Designing a minibinder against a Spiruromorpha calpain catalytic domain-containing protein

A phenylalanine on one of the target's strands sits at the heart of this site, met by both a strand and a helix of the starting binder. The target is a calpain catalytic domain-containing protein from Spiruromorpha, possibly a single domain of it, and the binder has 65 residues.

Target sequence: MLDLTRIPVPKDFADGIWQFVLNETVEYLAKYSNLRFFSGAIYDQDGDGVRDSDEIIRKSNPSHLFFVLMWCENNVLISHTLCKDVIFIPYILPVKGRNLNCLKSSEYLYDNTARMRDIELLTGMEFFTNRSIWSDVEAIQLRTLLPERKRHRDDDI

Starting binder: LPLGFLAIDPPSDDLTPEEKRRLLRAEMERIREESEAADDDDNTVYFDPGPGAKEAFERALDALR

Backbone model:
């Protein structure tokens, strides 16, 4: 179940890499139609890749933020609201640490891409569950897809 | 438990890119101002999802579920 409440982050993170993410997202949403963006908190204090227990989450601040850029390839819909050929780029960013010592912000983001499955494990959300759109095999492939790593070239986030 | 806090619907396709940027920047500024108004600690920013955030997040997820 989605639970939307206030998300605390360090000011250096909010004013640094996160501000860059939001600025770039504005440019992508303005340039590309049907692009969507969503983000949320991750609680993984021990770094085991799995969502912390509810007791730990209630007593702590997020360890990371995730965000996902997504759109429908070729603007083809199966129905009025559904998109079979969805394209997405998930990211998971730690809220602490030295994120930009030797890297430009775009290079740092590119190095922190993730799989949708990583987000599922860290948040308990489920993706690609509508079997009228995706077979079991397709859903597994989408959840485990790691977006291809590339040099900075265009405005890809 | 706070798992999602921000989602942005695509602006209307009838808008020019500059109009879209203006709307999106206004939305980002509103979110930041709501977050700063809730901040009691100078070293921490509290992002507040604001009204309508649940519906916006659910719309974003509809394309993925």
């Amino acid at each position: 179940m989605l639970d939307l409440t206030r998300i605390p982050v360090p000011k250096d993170f909010a004013d640094g890499i996160w501000q860059f993410v939001l600025n770039e997202t504005v440019e992508y949403l303005a340039k590309y139609s049907n692009l969507r963006f969503f983000s949320g908190a991750i609680y993984d204090q021990d770094g085991d890749g799995v969502r912390d227990s509810d007791e730990i989450i209630r007593k702590s601040n997020p360890s990371h933020l995730f965000f996902v850029l997504m759109w429908c390839e070729n603007n083809v819909l199966i129905s009025h609201t559904l998109c079979k050929d969805v394209i997405f780029i998930p990211y998971i960013l730690p809220v602490k640490g030295r994120n930009l010592n030797c890297l430009k912000s775009s290079e740092y983001l590119y190095d922190n891409t993730a799989r949708m499955r990583d987000i599922e494990l860290l948040t308990g959300m489920e993706f690609f569950t509508n079997r009228s759109i995706w077979s079991d095999v397709e859903a597994i492939q989408l959840r485990t897809l790691l977006p291809e790593r590339k040099r900075h070239r265009d405005d890809d986030i | 438990l706070p798992l999602g806090f921000l989602a942005i619907d695509p602006p209307s396709d009838d808008l020019t890119p500059e109009e879209k940027r203006r709307l999106l920047r206004a939305e980002m500024e509103r979110i930041r101002e709501e977050s700063e108004a809730a901040d009691d600690d100078d070293n921490t920013v509290y992002f507040d999802p604001g009204p309508g955030a649940k519906e916006a997040f659910e719309r974003a997820l509809d394309a993925l579920r």

That central residue is the target's Phe38. The binder's first strand pairs with the target strand carrying it, and its second strand pairs with target Ile7 and Val9. Its first helix lies along the target helix bearing Val26, while its second runs past Phe38 toward target Phe128.

All structures here are predicted, and every outcome rests on a computed interface score, with no experiment to confirm it. Each variant is made from, and compared with, the working design, the best so far. Binder residues are spelled out (leucine 6), while three-letter names (Phe37) belong to the target.

1. What comes of mutating leucine 6 to phenylalanine, aspartate 42 to tyrosine and threonine 44 to tyrosine? The two strand residues, 6 and 44, rest against Phe37 and Pro8 respectively, and the loop aspartate grazes Lys11. The variant is inferior by the score. Position 6 keeps its contacts and both tyrosines gather around Pro8, but the binder shifts, separating alanine 7 from Phe38 and methionine 28 from Leu22. The added bulk may disturb the fit elsewhere.

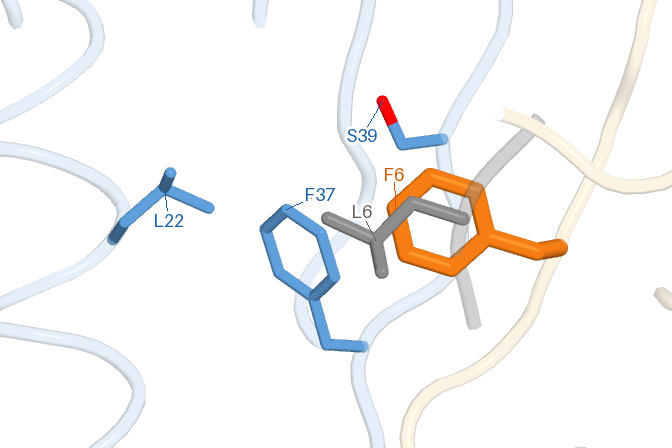
Leucine 6 to phenylalanine, with the old side chain gray, the new one orange, and target Leu22, Phe37 and Ser39 blue. Dashes in these pictures mark polar contacts in a single prediction; the description keeps to bonds found in a majority of the models.

2. How about leucine 1 to isoleucine, proline 2 to serine and arginine 25 to alanine? The first two, in the opening loop, touch Asp54 and Thr5 respectively; the first-helix arginine lies against Val26 and forms a salt bridge with Glu27. Together they are predicted to be harmful. Isoleucine still reaches Asp54, but serine and alanine make little contact, so the lost salt bridge or proline contact may be responsible.

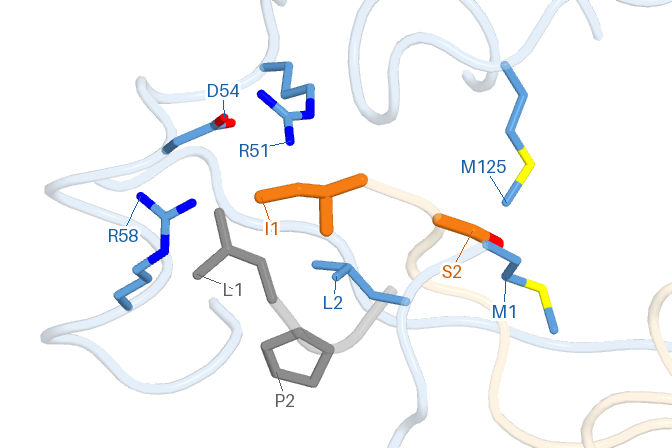
Leucine 1 to isoleucine and proline 2 to serine near target Met1, Leu2 and Asp54, with the old binder laid onto the new pose.

3. What follows from leucine 3 to serine, alanine 7 to tryptophan and arginine 32 to histidine? The loop leucine touches Thr123 and has backbone bonds to Asp3 and Ala41, the strand alanine meets Phe38, and the helical arginine pairs with Asp15. This variant is far inferior by the score. Serine retains only the Ala41 bond, tryptophan adds Arg36, and histidine loses the salt bridge. Crowding at Phe38 and the missing charge pair are both plausible causes.

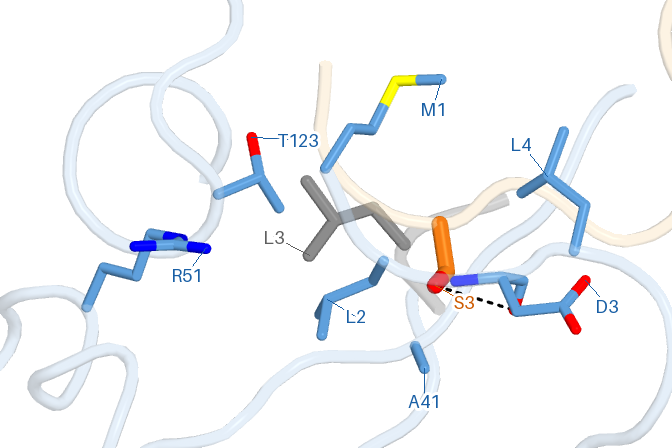
Leucine 3 to serine beside target Asp3, Ala41 and Thr123.

4. What about glycine 4 to isoleucine, phenylalanine 47 to tyrosine and aspartate 48 to serine? The loop glycine only skims the target, the second-strand phenylalanine sits against Val9, Ala14 and Trp18, and the aspartate touches Arg6. The variant is superior by the score and becomes the working design. Isoleucine reaches Ser39 and Phe66, tyrosine keeps Val9, Trp18 and the backbone bond to Ile7, and serine mostly releases Arg6. New hydrophobic contact at position 4 may help, though its share is not isolated.

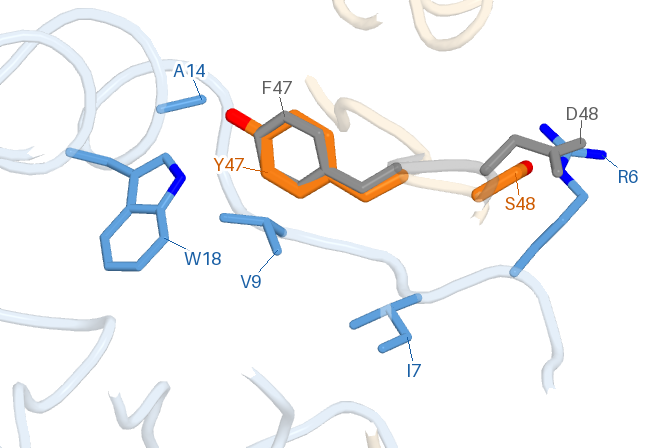
Phenylalanine 47 to tyrosine and aspartate 48 to serine with target Arg6, Val9 and Trp18.

5. How do arginine 32 to alanine, phenylalanine 57 to valine and leucine 64 to phenylalanine fare? The arginine pairs with Asp15; on the second helix, phenylalanine 57 covers Phe38 and Met125, and leucine 64 nestles among Phe38, Met70, Val86, Phe127 and Phe128. The set is predicted to be very harmful. The new ring at 64 reaches further hydrophobic residues, but positions 32 and 57 lose all steady contact, which probably outweighs that gain.

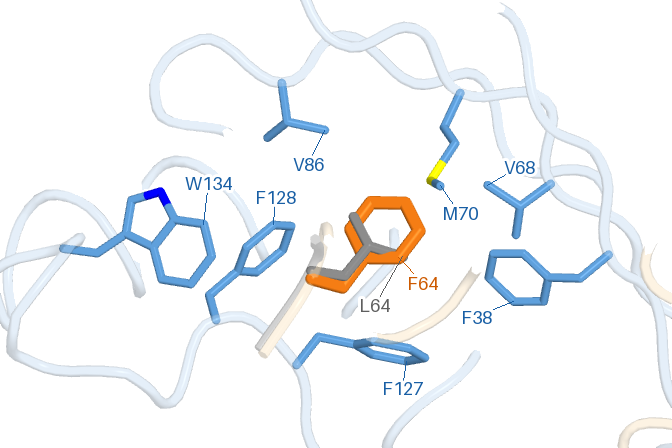
Leucine 64 to phenylalanine among target Phe38, Met70, Val86 and Phe127.

6. What does isoleucine 8 to valine do alone? This first-strand residue touches Leu29 and Phe37 and bonds to the Phe37 backbone. The mutation is predicted to be harmless, scoring about the same, and is not carried forward. Valine gives up side-chain contact with Phe37 but keeps Leu29 and the backbone bond, suggesting that a smaller branched, strand-favoring residue suffices.

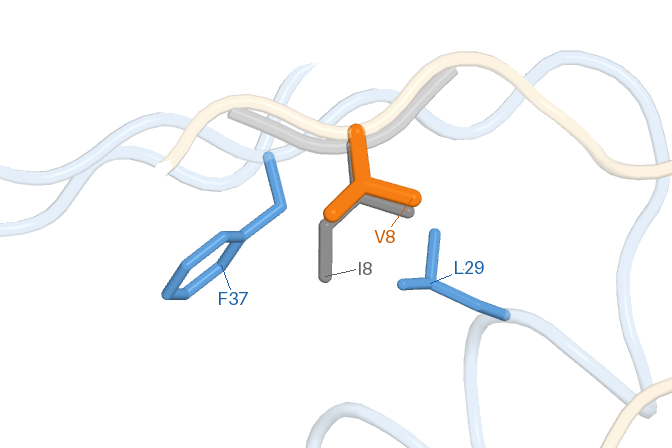
Isoleucine 8 to valine beside target Leu29 and Phe37.

7. And alanine 7 to glycine, where the alanine's methyl group leans on Phe38? The variant is inferior by the score. Glycine makes only faint contact with Phe37 and Phe38. Removing the methyl probably costs a snug hydrophobic contact, and glycine's flexibility may also loosen the strand.

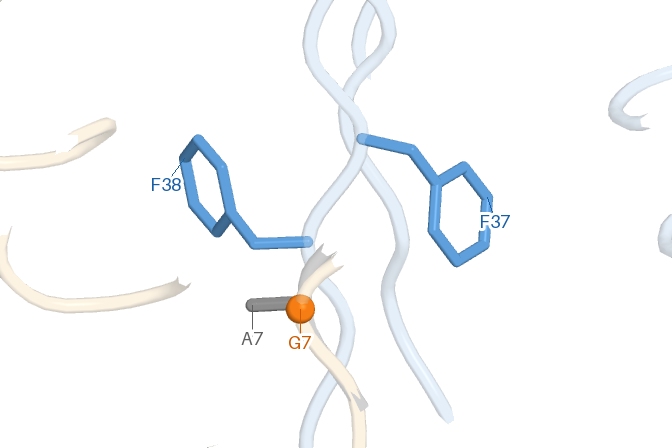
Alanine 7 to glycine beside target Phe37 and Phe38.

8. What is the effect of aspartate 9 to glutamate, phenylalanine 57 to valine and alanine 63 to serine? The loop aspartate forms a salt bridge with Arg36, the phenylalanine covers Phe38 and Met125, and the second-helix alanine brushes the surface around Met70. The combination is predicted to be harmful. Glutamate touches Arg36 without bridging, valine falls short of the target, and serine stays peripheral. The lost ring and charge pair are the likeliest costs.

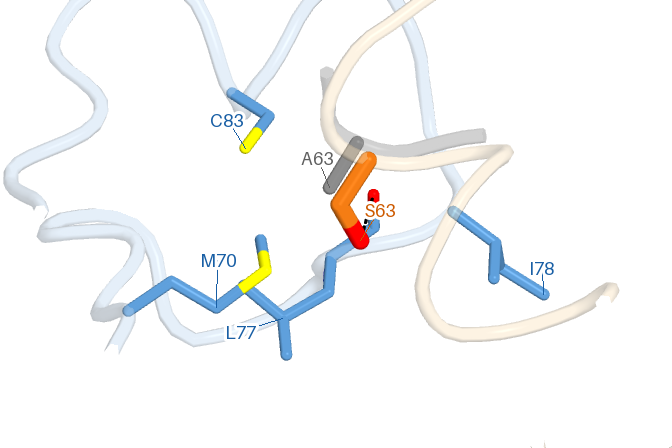
Alanine 63 to serine near target Met70, Leu77 and Cys83.

9. What happens with leucine 3 to glycine? The leucine now touches Tyr43 and bonds through its backbone to Ala41. This single mutation is predicted to be helpful and joins the working design. Glycine keeps the Ala41 bond and drops Tyr43, while serine 48 gains a hydrogen bond to the Thr5 backbone. The contacts do not clearly explain the gain; perhaps glycine lets the loop settle with less strain.

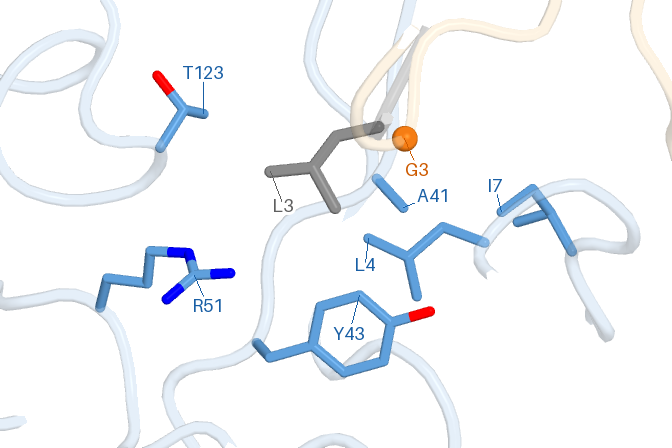
Leucine 3 to glycine near target Ala41, Tyr43 and Thr123.

10. Where do isoleucine 4 to serine, leucine 6 to glutamine and leucine 24 to phenylalanine lead? Position 4 touches Phe66, position 6 meets Phe37, and position 24, on the first helix, sits against Val26 and Leu29. The result is far inferior by the score. Serine loses Phe66, glutamine stays on Phe37, and phenylalanine adds Leu22 and Thr25 while isoleucine 8 loses Leu29. Polar groups probably suit these aromatic partners poorly, and the ring may displace its neighbors.

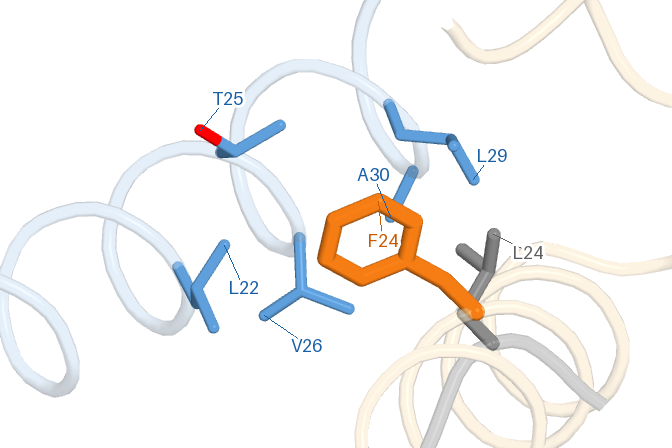
Leucine 24 to phenylalanine against target Leu22, Thr25, Val26 and Leu29.

11. What of threonine 44 to tryptophan, alanine 60 to leucine and leucine 64 to tryptophan? The threonine touches Pro8, the second-helix alanine meets Phe38, and leucine 64 fills its hydrophobic pocket. By the score, the variant is inferior. Positions 44 and 60 gain contacts, but tryptophan 64 lies against Arg36 and Met70, giving up Phe38, Val86 and Phe127. It may be too large for the pocket.

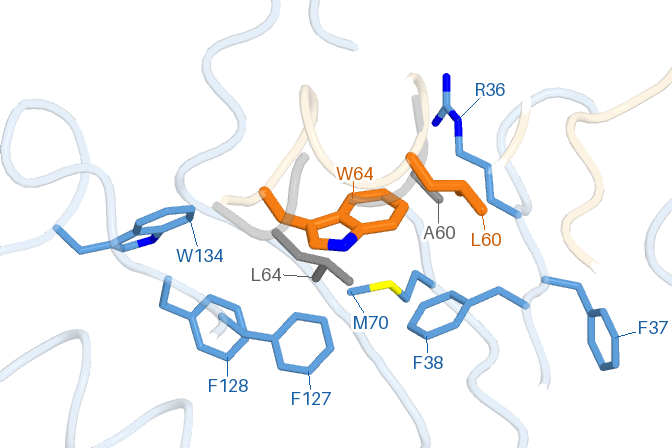
Leucine 64 to tryptophan and alanine 60 to leucine with target Arg36, Phe38, Met70 and Phe128.

12. How does the design respond to aspartate 9 to tyrosine, arginine 25 to isoleucine and aspartate 42 to tryptophan? The first two form salt bridges with Arg36 and Glu27 respectively, and the third grazes Lys11. These mutations are predicted to be very harmful. Tyrosine finds Phe37 and tryptophan covers Pro8 through Pro10, but both bridges vanish and the binder shifts, losing contacts with Ala41, Phe66 and Trp18. The charge pairs may help hold it in place.

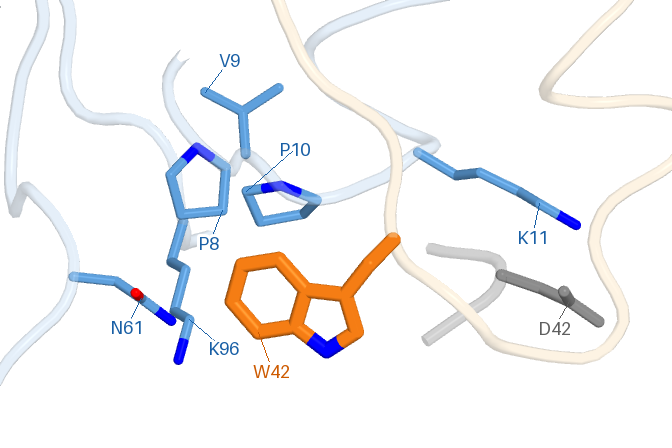
Aspartate 42 to tryptophan near target Pro8, Val9, Pro10 and Asn61, with the old binder laid onto the new pose.

13. What results from glycine 3 to serine, asparagine 43 to tyrosine and threonine 44 to tryptophan? The glycine and the loop asparagine make backbone bonds to Ala41 and Lys11 respectively, and the threonine touches Pro8. The variant is inferior by the score. Serine adds Ile7, tyrosine moves onto Pro8, and tryptophan takes over the Val9 backbone bond from valine 45. The second strand appears to slip by one residue, possibly into a poorer pairing.

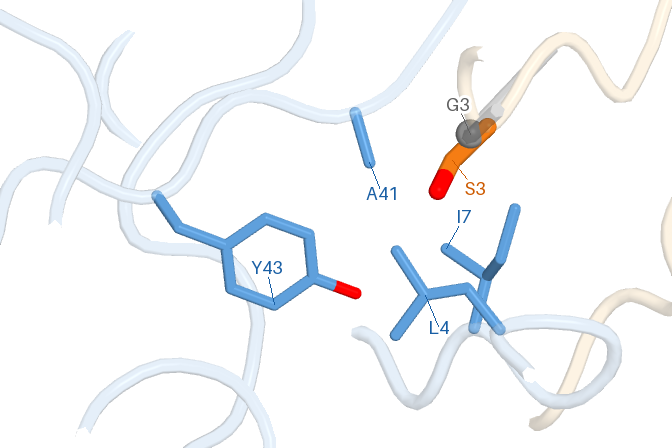
Glycine 3 to serine near target Ile7, Ala41 and Tyr43.

14. What about proline 10 to tyrosine, in the loop where the proline lies against Asn34, Leu35 and Arg36? This mutation alone is predicted to be very harmful. Tyrosine meets Leu29 instead, while isoleucine 8 loses Leu29, aspartate 13 loses Ser33 and lysine 20 loses Ala30. Proline's rigid ring probably shapes the turn from the first strand toward the first helix.

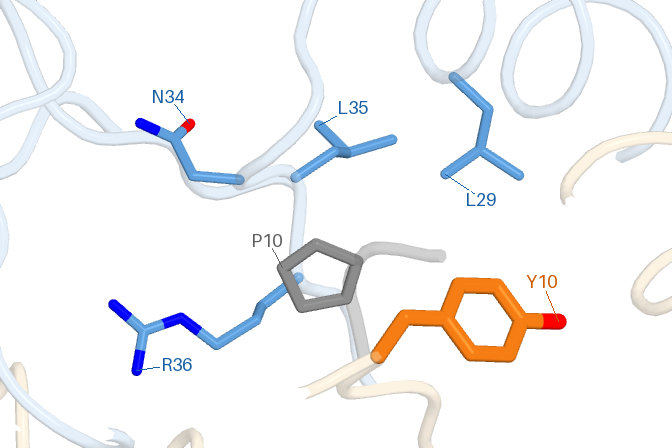
Proline 10 to tyrosine with target Leu29, Asn34, Leu35 and Arg36.

15. How do phenylalanine 5 to isoleucine, aspartate 39 to serine and tyrosine 46 to serine turn out? The first-strand phenylalanine sits among Ile7, Trp18, Ser39, Gly40 and Leu65, the loop aspartate has no lasting partner, and the second-strand tyrosine touches Arg6 and Pro8. The variant is superior by the score and becomes the working design. Isoleucine keeps the ring's partners, the serines make little or no contact, and proline 2 gains Thr123 and takes over Phe66 from isoleucine 4. A branched residue may suit the strand better at 5, but the credit cannot be divided.

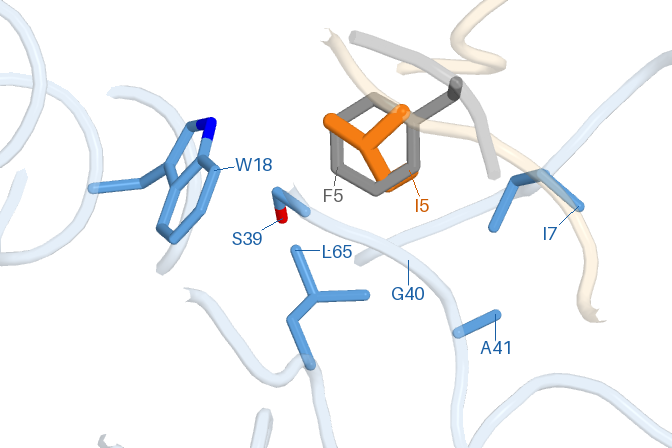
Phenylalanine 5 to isoleucine among target Ile7, Trp18, Ser39 and Leu65.

16. What comes of aspartate 9 to alanine, asparagine 43 to glutamate and alanine 60 to leucine? In order, these residues pair with Arg36, bond to the Lys11 backbone and touch Phe38. The set is predicted to be harmful. Glutamate preserves the backbone bond, while the new alanine and leucine touch Arg36 without balancing its charge. Alanine 7 also loses Phe38, so crowding by leucine may compound the missing salt bridge.

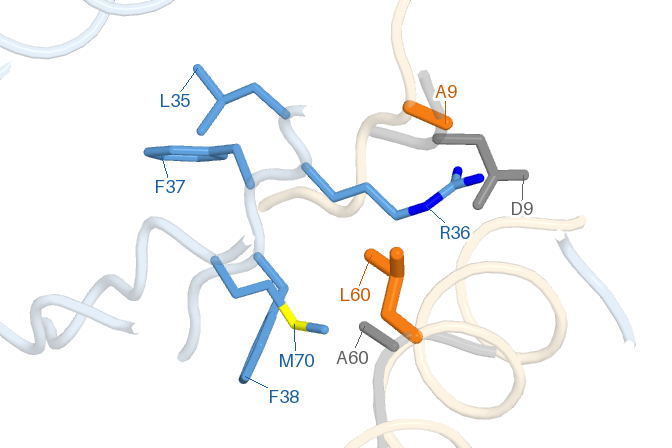
Alanine 60 to leucine and aspartate 9 to alanine around target Arg36 and Phe38.

17. What do glycine 3 to tryptophan, glutamate 36 to glutamine and alanine 63 to histidine bring? The glycine bonds to Ala41, the first-helix glutamate pairs with Lys11 close to Asp15, and the alanine brushes Met70. This variant is inferior by the score. Tryptophan takes Phe66, Thr123 and Met125 from proline 2, glutamine loses the salt bridge, and histidine bonds to the backbones of Thr81 and Cys83. Displacing the proline and losing the charge pair may cancel the gains.

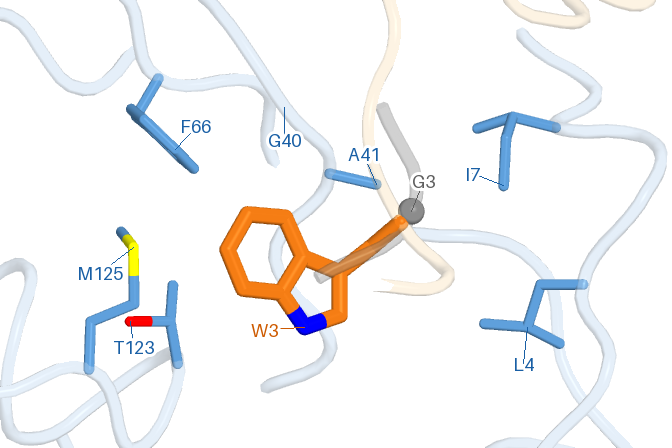
Glycine 3 to tryptophan against target Ala41, Phe66, Thr123 and Met125.

The best design overall is variant 15, far superior to the start by the score and with a confidently predicted interface. It carries leucine 3 to glycine, glycine 4 to isoleucine, phenylalanine 5 to isoleucine, aspartate 39 to serine, tyrosine 46 to serine, phenylalanine 47 to tyrosine and aspartate 48 to serine.

Final binder: LPGIILAIDPPSDDLTPEEKRRLLRAEMERIREESEAASDDDNTVSYSPGPGAKEAFERALDALR

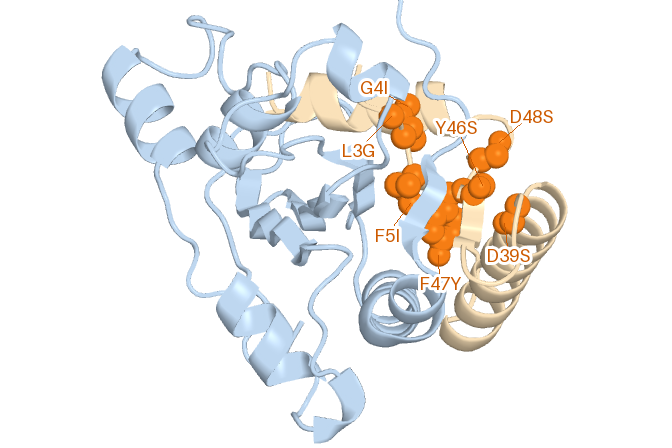
The whole final complex, with the target pale blue, the binder pale orange and side chains that differ from the start as orange spheres.

What does this target want from a binder? The predictions favor backbone pairing along two stretches: binder positions 3 to 8 with Ala41, Ser39 and Phe37, and positions 43 to 47 with Lys11, Val9 and Ile7. On that framework they favor glycine at 3, medium hydrophobic residues at 4, 5 and 6, alanine at 7, isoleucine or valine at 8, and proline at 10. An aromatic ring at 47 faces Trp18, and leucine 24 covers Val26 and Leu29. Around Phe38, the preferred second helix offers an aromatic residue at 57, a small one at 60 and leucine at 64.

The predictions also favor keeping aspartate 9, arginine 25 and arginine 32 opposite Arg36, Glu27 and Asp15. They disfavor aromatic residues at 42 to 44, polar ones at 4 and 6, and extra bulk at 60, 63 and 64, although all this evidence comes from combined mutations. Single mutations warn directly against glycine at 7 and tyrosine at 10. Across these models, a larger side chain that gains contacts often does so at the expense of a neighbor's.